# Mutating a minibinder against D-ribose pyranase

The target is bacterial D-ribose pyranase.

Target sequence: MSYREELAEVLPLLGHRNWILVVDKAYPLQSSEGIQYINSGEDLIPALKSVLGLLSEASHVKPIVYLDKELSCMDDTLSPGCDQLKAELAQLTQGWDVHQILHDEVFAKLDAASKLFNVVVIKTESLIPYTSVFIELDCGYWSSDREQALRSKLASL

Starting binder sequence: HNSPEDYDGNELQKYIVVLVIEDEDGEEETRKYLAWMFSAKQALELAEELWDELEYEGYTVLEAYAVYVPTGEVYYLN

In silico complex, binder last:
Amino acid sequence: MSYREELAEVLPLLGHRNWILVVDKAYPLQSSEGIQYINSGEDLIPALKSVLGLLSEASHVKPIVYLDKELSCMDDTLSPGCDQLKAELAQLTQGWDVHQILHDEVFAKLDAASKLFNVVVIKTESLIPYTSVFIELDCGYWSSDREQALRSKLASL
Amino acid sequence: HNSPEDYDGNELQKYIVVLVIEDEDGEEETRKYLAWMFSAKQALELAEELWDELEYEGYTVLEAYAVYVPTGEVYYLN
């Protein structure tokens, strides 16, 4: 069974506050239980394309894409192939809710989430550091604005 | 051909990676990770990576192995 078939079976079981990571080989693994690992056998861009394709069909979640801010300072002189990968990442994530934050900030979010929620790590063959893509799954049919509106109504009772 | 080592690596197989660890106070705990890998070798490579991360976090790793879920066969590091 391919990793795409396994991911397609897992994704409907993931709710809000769960995460899907598509990671390069240099990504340091987190040790918390609740993390499951899938070896894709693919490079990062093909793997990410498959993940985003599945997420685009999932109406129960609203994906939030995090990228390492460090990547903006990476280039071919630091890691051959990086310029092309950055261009492909930008094109592939166009139209998604994308945030660039420092790697340590992403790690802190994942450390907190992994204690309570599921994290699926899709390992790829990429050897370019700081190219991991971190996808938080928010609720697809609710929002913080709607929650705040509800709380305001409750307070006026 | 049901052995994980007989596969050509094109098919994902279900493993549980297990690390038995000890904290600074001498308390033992067991960490289990669901892993979809192409071979027992890849599952053990994951176990090595987790071993290194747990030691970096201050744990002592006492034991690490992978269980091939379909048969229960156990593969140890070393």
């Amino acid at each position: 069974m391919s990793y795409r078939e396994e991911l397609a079976e897992v994704l409907p079981l993931l709710g809000h506050r769960n995460w899907i990571l598509v990671v390069d080989k240099a990504y340091p693994l987190q040790s918390s239980e609740g993390i499951q690992y899938i070896n894709s056998g693919e490079d990062l861009i093909p793997a990410l394309k498959s993940v985003l394709g599945l997420l685009s069909e999932a109406s129960h979640v609203k994906p939030i894409v995090y990228l390492d801010k460090e990547l903006s300072c990476m280039d071919d002189t630091l890691s051959p192939g990086c310029d092309q990968l950055k261009a492909e990442l930008a094109q592939l994530t166009q139209g998604w809710d994308v945030h660039q934050i420092l790697h340590d900030e992403v790690f802190a979010k994942l450390d907190a989430a992994s204690k309570l929620f599921n994290v699926v790590v899709i390992k790829t063959e990429s050897l370019i550091p700081y190219t991991s893509v971190f996808i938080e799954l928010d609720c697809g049919y609710w929002s913080s604005d709607r929650e705040q509106a509800l709380r305001s109504k409750l307070a006026s009772l | 051909h049901n052995s994980p080592e007989d596969y050509d690596g094109n098919e994902l197989q279900k493993y549980i990676v297990v690390l038995v660890i000890e904290d600074e106070d001498g308390e033992e705990e067991t960490r289990k990770y669901l892993a979809w890998m192409f071979s027992a070798k890849q599952a053990l490579e994951l176990a090595e990576e987790l071993w290194d991360e747990l030691e970096y976090e201050g744990y002592t790793v006492l034991e690490a192995y992978a269980v091939y879920v379909p048969t229960g066969e156990v593969y140890y590091l070393n």

Every structure and outcome here is computed, and none rests on a binding measurement.

## Step 1

Three binder mutations come together: Met37 to Phe, Phe38 to Trp and Glu49 to Gln. Met37 rests on target Asn39, Phe38 covers target Asn39 through Gly41, and Glu49 touches target Leu29 and forms a salt bridge with target Lys123.

The variant comes out far behind the starting design in the prediction, with no reliable placement on the target. Added bulk or the lost charge could be responsible. The starting design remains the current lead.

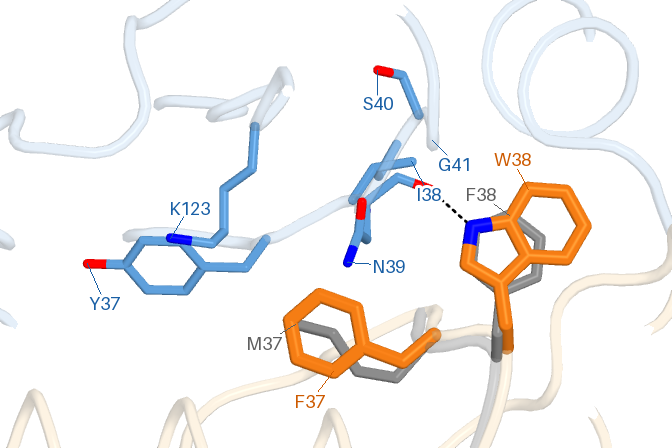
Binder Phe38 to Trp and Met37 to Phe near target Tyr37 through Gly41, with old side chains gray, new ones orange and target residues blue. The close-ups each come from a single predicted structure, whose polar contacts are dashed; only those that persist from model to model count as bonds in the text.

## Step 2

Binder Met37, the strand residue on target Asn39, goes to Tyr.

This comes out behind in the prediction and is dropped. The tyrosine hydrogen-bonds to target Met1, Ser2 and Glu6, but binder Leu12 loses target Met1 and Tyr3. The ring may be displacing a useful loop contact.

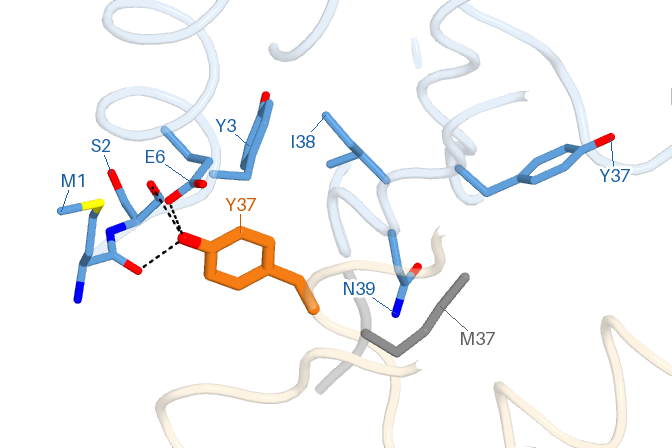
Binder Met37 to Tyr beside target Met1, Ser2, Tyr3, Glu6 and Asn39.

## Step 3

The mutation is binder Tyr33 to Phe. Tyr33 hydrogen-bonds to the backbone of target Ser31 and lies against that serine and target Tyr37.

The prediction puts it level with the current lead, which stays. Phenylalanine keeps the packing and adds target Ser32 but loses the hydrogen bond, suggesting that the hydroxyl is dispensable.

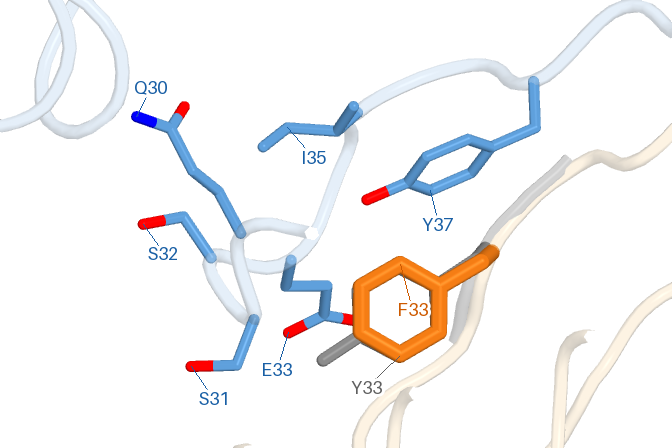
Binder Tyr33 to Phe with target Ser31, Ser32 and Tyr37.

## Step 4

The binder takes Trp36 to Phe, Glu49 to Val and Glu57 to Arg. Trp36 sits against target Glu6 and Ile38 and pairs its backbone with target Tyr37 and Asn39. Glu49 engages target Leu29 and Lys123, and Glu57 hydrogen-bonds to target Ser31.

The combination comes out far behind in the prediction and is discarded. Its docking is too uncertain to show which mutation does the damage.

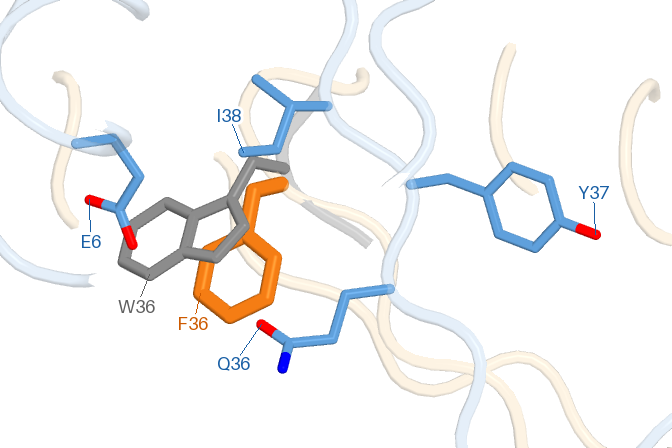
Binder Trp36 to Phe near target Glu6, Gln36, Tyr37 and Ile38.

## Step 5

Binder Glu57, the helix residue hydrogen-bonded to target Ser31, becomes Lys.

It comes out about even in the prediction, leaving the current lead unchanged. Lysine also bonds to Ser31. A serine hydroxyl can donate or accept, which may explain why either charge serves.

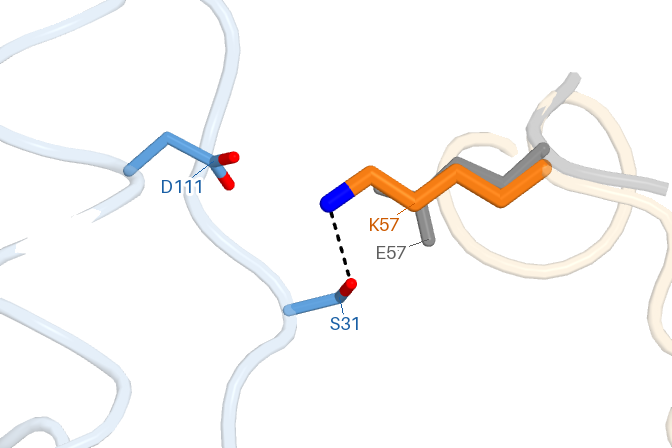
Binder Glu57 to Lys with target Ser31 and Asp111.

## Step 6

Binder Glu49 to Val alters the residue that touches target Leu29 and pairs with target Lys123.

Alone, this mutation comes out far behind in the prediction and is not kept. Valine still meets Leu29 but cannot form the salt bridge, so the charge pair probably matters greatly. Its loss may also have contributed in steps 1 and 4.

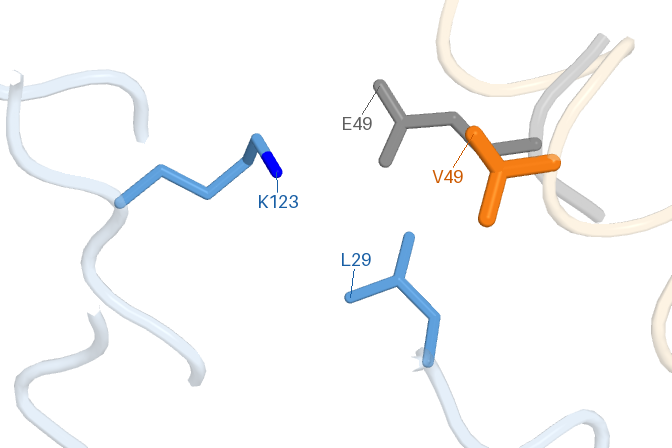
Binder Glu49 to Val beside target Leu29 and Lys123.

## Step 7

Three binder leucines change: Leu12 to Phe, Leu46 to Phe and Leu54 to Phe. Leu12 bonds through its backbone to target Met1 and touches target Tyr3, Leu46 meets target Tyr37, and Leu54 meets target Ser31.

In the prediction the trio comes out far behind, with no dependable bound arrangement, and is dropped. Three rigid rings may crowd the interface or the binder's own fold.

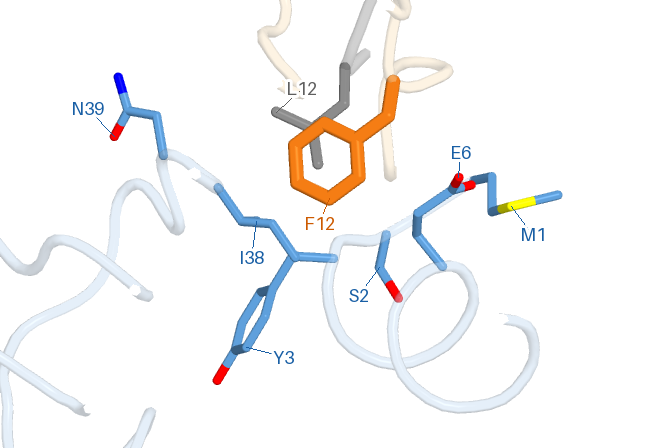
Binder Leu12 to Phe near target Met1, Ser2, Tyr3 and Glu6.

## Step 8

The binder mutations are Glu11 to Phe, Leu12 to Ile and Gln42 to Lys. Glu11 and Leu12 both hydrogen-bond to the backbone of target Met1, Leu12 also touches target Tyr3, and Gln42 bonds to target Asn39.

The variant comes out far behind in the prediction and is set aside. No trustworthy complex emerges. Phenylalanine cannot replace the glutamate's hydrogen bond, but the three effects cannot be separated.

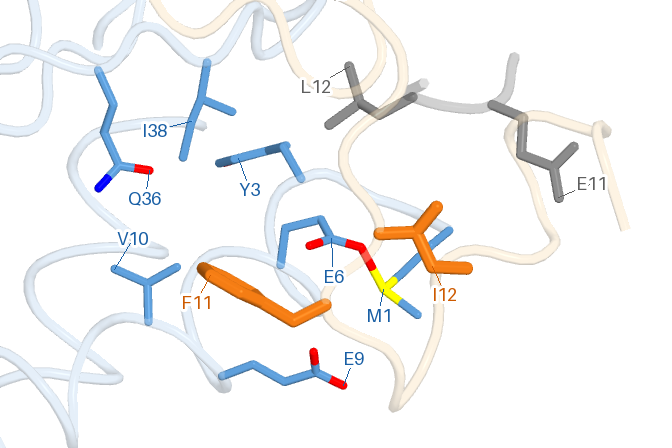
Binder Glu11 to Phe and Leu12 to Ile, overlaid on the earlier design's pose, near target Met1, Tyr3 and Glu6.

## Step 9

Binder Thr30 to Ala trims a strand residue that only grazes target Glu33.

The prediction is essentially unchanged, as is the current lead. Alanine is equally peripheral, so this side chain seems to contribute little.

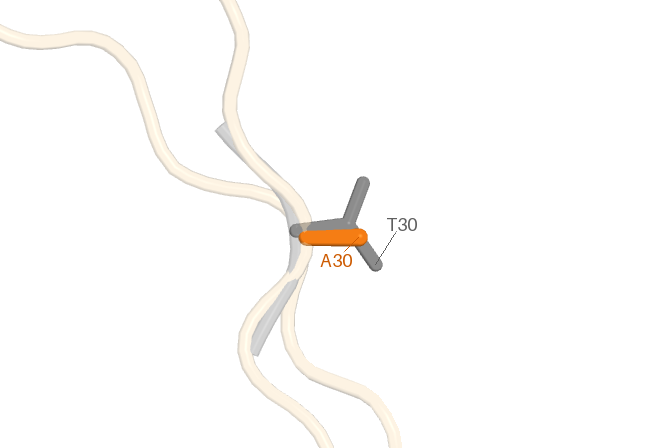
Binder Thr30 to Ala, with no target residue close enough to draw.

## Step 10

This step combines binder Arg31 to Gln, Ala35 to Tyr and Glu57 to His. Arg31 hydrogen-bonds to the backbone of target Ser31 and lies along target Glu33. Ala35 brushes target Tyr37, and Glu57 bonds to target Ser31.

Together they come out far behind in the prediction and are rejected. With the binder's position unresolved, crowding at position 35 and a weaker hold on Ser31 are only possibilities.

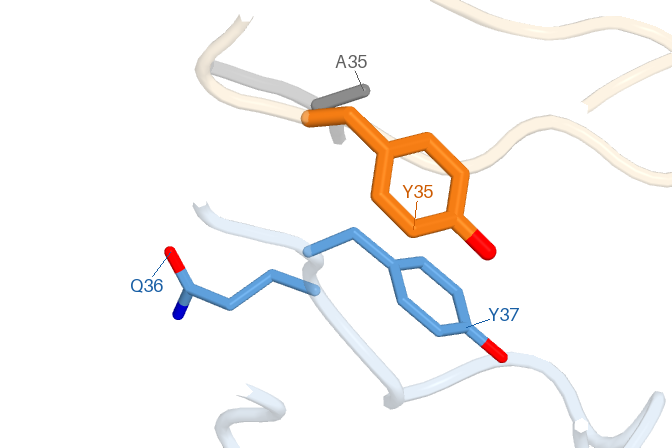
Binder Ala35 to Tyr, overlaid on the earlier design's pose, near target Gln36 and Tyr37.

## Step 11

Binder Ala35 to Ile enlarges the residue lying just within reach of target Tyr37.

It comes out behind in the prediction, so alanine stays. Isoleucine does pack against Tyr37, and the contacts do not explain the setback. The space may simply suit a small residue.

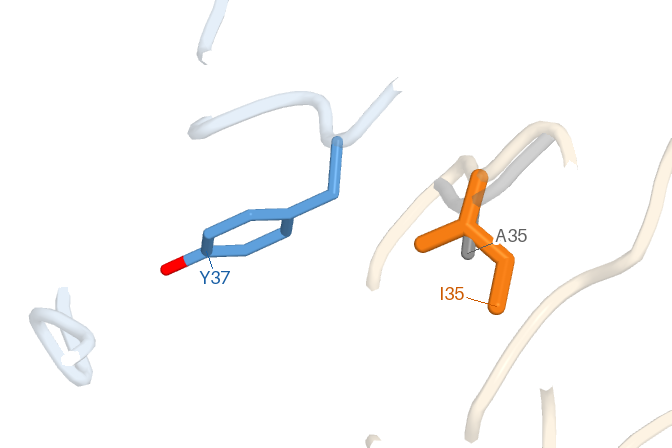
Binder Ala35 to Ile beside target Tyr37.

## Step 12

Binder Leu54, which leans on target Ser31, changes to Met.

Neither design pulls ahead in the prediction, and the current lead stands. Methionine makes the same contact, as might be expected of a similarly sized nonpolar side chain.

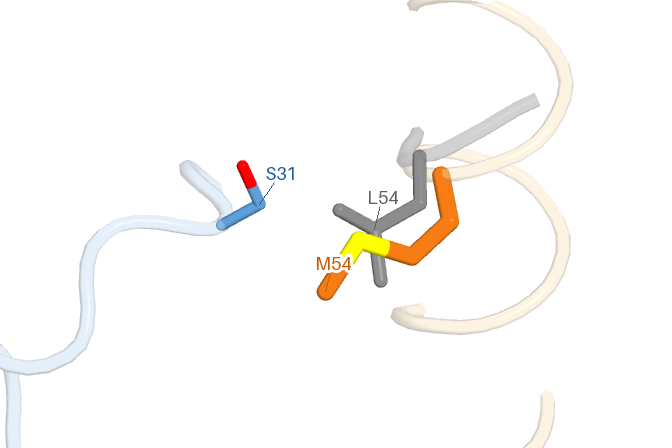
Binder Leu54 to Met beside target Ser31.

## Step 13

The mutation is binder Trp36 to Tyr. The tryptophan lies against target Glu6 and Ile38, with backbone bonds to target Tyr37 and Asn39.

This variant comes out ahead in the prediction and becomes the current lead. Tyrosine preserves those contacts and adds a hydrogen bond to Glu6. A ring tipped with a hydroxyl likely suits this patch, where a nonpolar side chain adjoins a carboxylate.

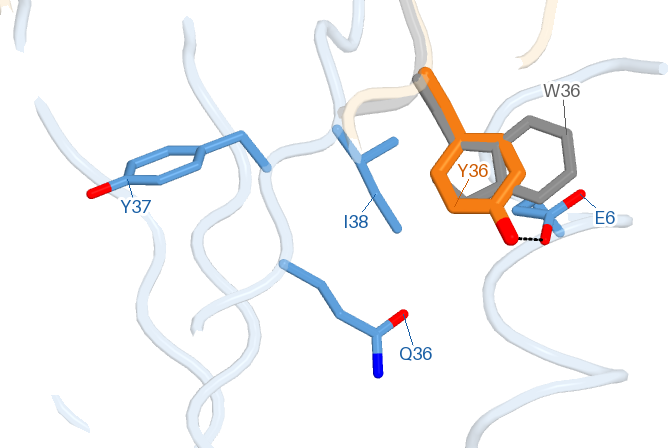
Binder Trp36 to Tyr with target Glu6, Gln36, Tyr37 and Ile38.

## Step 14

The binder receives Leu12 to Phe, Tyr36 to His and Glu57 to Gln. Leu12 holds target Met1 and Tyr3, Tyr36 engages target Glu6 and Tyr37 through Asn39, and Glu57 bonds to target Ser31.

The set comes out far behind in the prediction and is dropped. His36 and Gln57 retain their predecessors' contacts, but Phe12 has no lasting contact, and binder Phe38 slips off target Ser40 and Gly41. The loop mutation is a plausible cause, though it is not isolated.

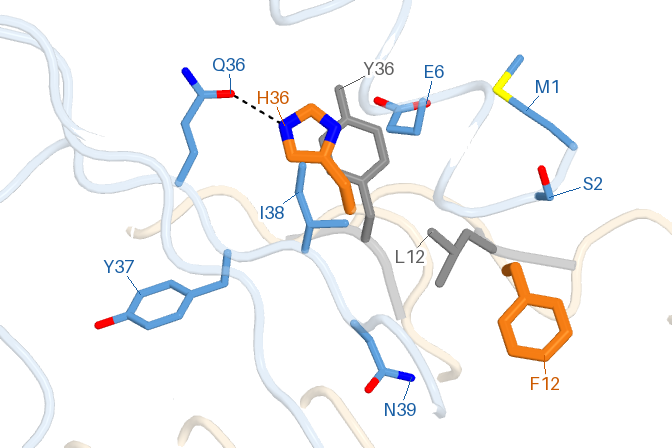
Binder Tyr36 to His and Leu12 to Phe near target Met1, Glu6, Gln36 and Ile38.

## Step 15

Next come binder Lys32 to Arg, Glu49 to Ala and Glu53 to Tyr. Lys32 bonds through its backbone to target Glu33, Glu49 engages target Leu29 and Lys123, and Glu53 skims target Leu29 and Ser31.

The result comes out behind in the prediction and is not kept. Arg32 retains the backbone bond, and Tyr53 spreads over target Leu29 through Ser31 and Phe107. That added packing apparently cannot repay the missing salt bridge.

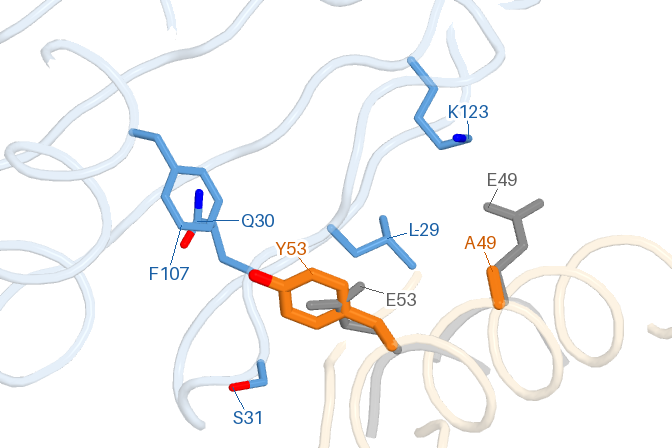
Binder Glu53 to Tyr and Glu49 to Ala with target Leu29, Phe107 and Lys123.

## Step 16

The binder mutations are Tyr33 to Asn, Leu34 to Pro and Leu46 to Ile. Tyr33 contacts target Ser31 and Tyr37, Leu34 touches target Gln36 and pairs its backbone with target Tyr37, and Leu46 rests on that same tyrosine.

The three come out ahead in the prediction and join Tyr36 in the current lead. Asn33 hydrogen-bonds to the backbone of target Ser32 and Ile35. Pro34 keeps the leucine's contacts, since its carbonyl can still accept a hydrogen bond, and Ile46 reaches target Leu29 and Lys123 as well as Tyr37. Polar anchoring, a stiffer backbone and broader packing may all help, but none is tested alone.

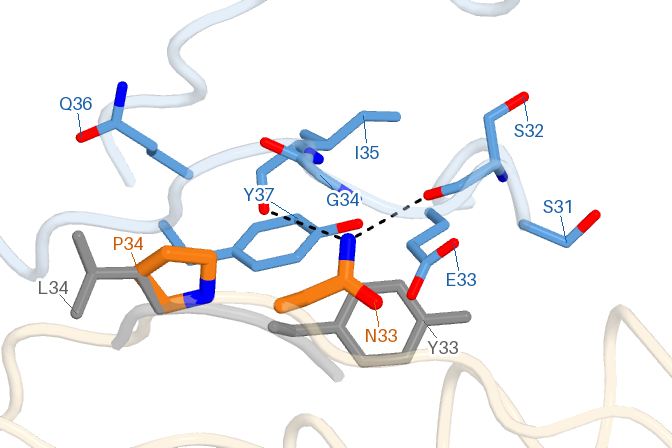
Binder Tyr33 to Asn and Leu34 to Pro along target Ser31 through Tyr37.

## Step 17

This step brings binder Phe38 to Asn, Leu50 to Phe and Glu57 to Asp. Phe38 covers target Asn39 through Gly41, Leu50 meets target Leu29 and Tyr37, and Glu57 bonds to target Ser31.

The prediction has the variant coming out far behind, so the current lead stays. Phe50 gains contacts, but Asn38 offers only a hydrogen bond to Asn39, and Asp57 seems too short to hold Ser31. Binder Lys32 also loses its bonds to target Glu33 and Gly34, suggesting that both ends of the interface loosen.

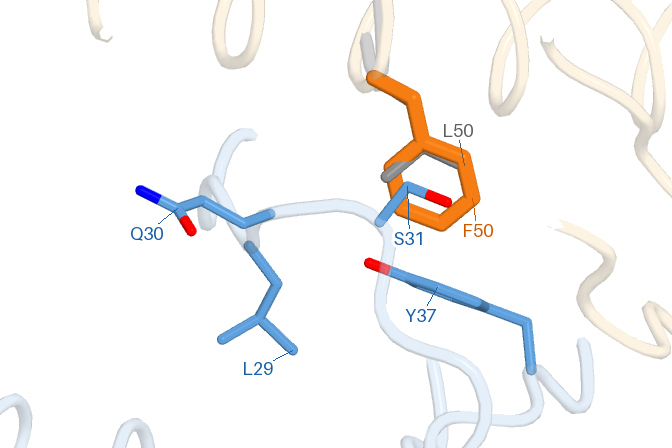
Binder Leu50 to Phe with target Leu29, Gln30, Ser31 and Tyr37.

## Step 18

Binder Arg31 to Ile replaces a residue that hydrogen-bonds to both the backbone and side chain of target Ser31 and lies along target Glu33.

It comes out behind in the prediction and is discarded. Isoleucine merely touches Ser31, while binder Lys32 and Glu57 lose their hydrogen bonds to the same target loop. The long, polar arginine probably steadies this whole network.

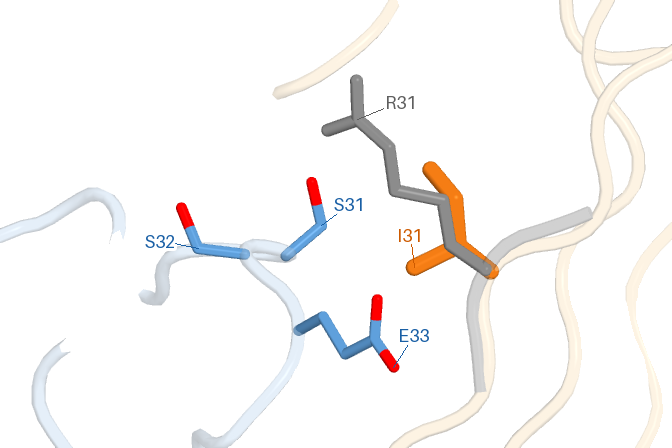
Binder Arg31 to Ile near target Ser31, Ser32 and Glu33.

## Step 19

The binder takes Pro34 to His, Leu50 to Thr and Glu53 to Trp. Pro34 contacts target Gln36 and Tyr37, Leu50 meets target Leu29 and Tyr37, and Glu53 lightly brushes target Pro28, Leu29 and Ser31.

These come out far behind in the prediction and are not kept. Trp53 reaches target Phe107, but His34 loses Gln36, Thr50 leaves Leu29 and Tyr37 for Ser31, and binder Lys32 loses its hydrogen bonds. Packing gained at the edge seems a poor exchange for these losses.

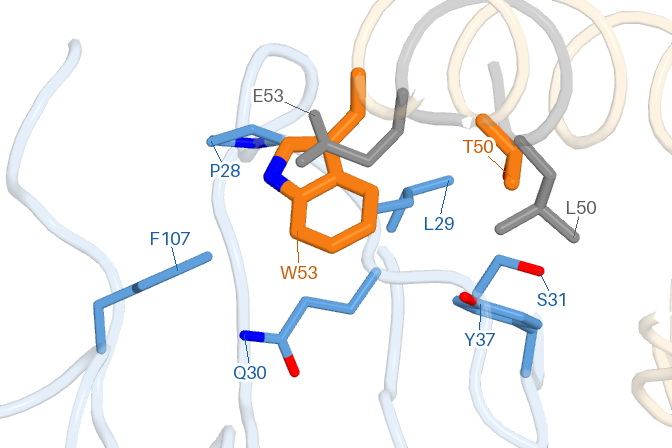
Binder Glu53 to Trp and Leu50 to Thr with target Leu29, Tyr37 and Phe107.

## The final design

The best design is that of step 16, carrying Tyr33 to Asn, Leu34 to Pro, Trp36 to Tyr and Leu46 to Ile. It comes out far ahead of the starting design in the prediction, with a confidently modelled interface.

Final binder sequence: HNSPEDYDGNELQKYIVVLVIEDEDGEEETRKNPAYMFSAKQALEIAEELWDELEYEGYTVLEAYAVYVPTGEVYYLN

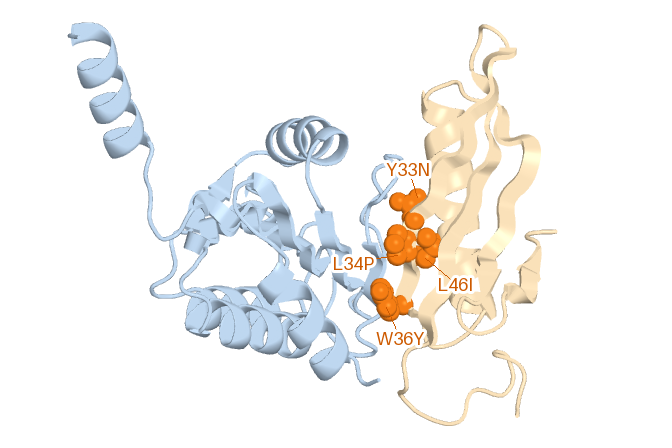
The whole final complex, with the target pale blue, the binder pale orange and the side chains that differ from the start as orange spheres.

## What this target wants from a binder

The predictions favor a binder strand whose positions 34 and 36 pair with the backbone of target Tyr37 and Asn39. Single mutations give the clearest side-chain preferences: Tyr36 to bond with target Glu6 while covering Ile38, acidic Glu49 opposite target Lys123, and long, polar Arg31 against the target's Ser31 loop.

Binder Asn33, Pro34 and Ile46 are favored as a group, with aliphatic side chains at 46 and 50 covering target Leu29 and Tyr37. Binder Leu12 at the target's N-terminus and Phe38 over target Asn39 through Gly41 also appear worth keeping, though they change only in combinations. The binder tolerates alanine at 30, methionine at 54 and lysine at 57.

The predictions disfavor removing the charge at binder position 49, making 31 nonpolar, enlarging Ala35 or putting an aromatic ring at 37. Extra contacts from bulky side chains are no guarantee of better predicted binding, especially when the salt bridge or existing loop contacts are lost.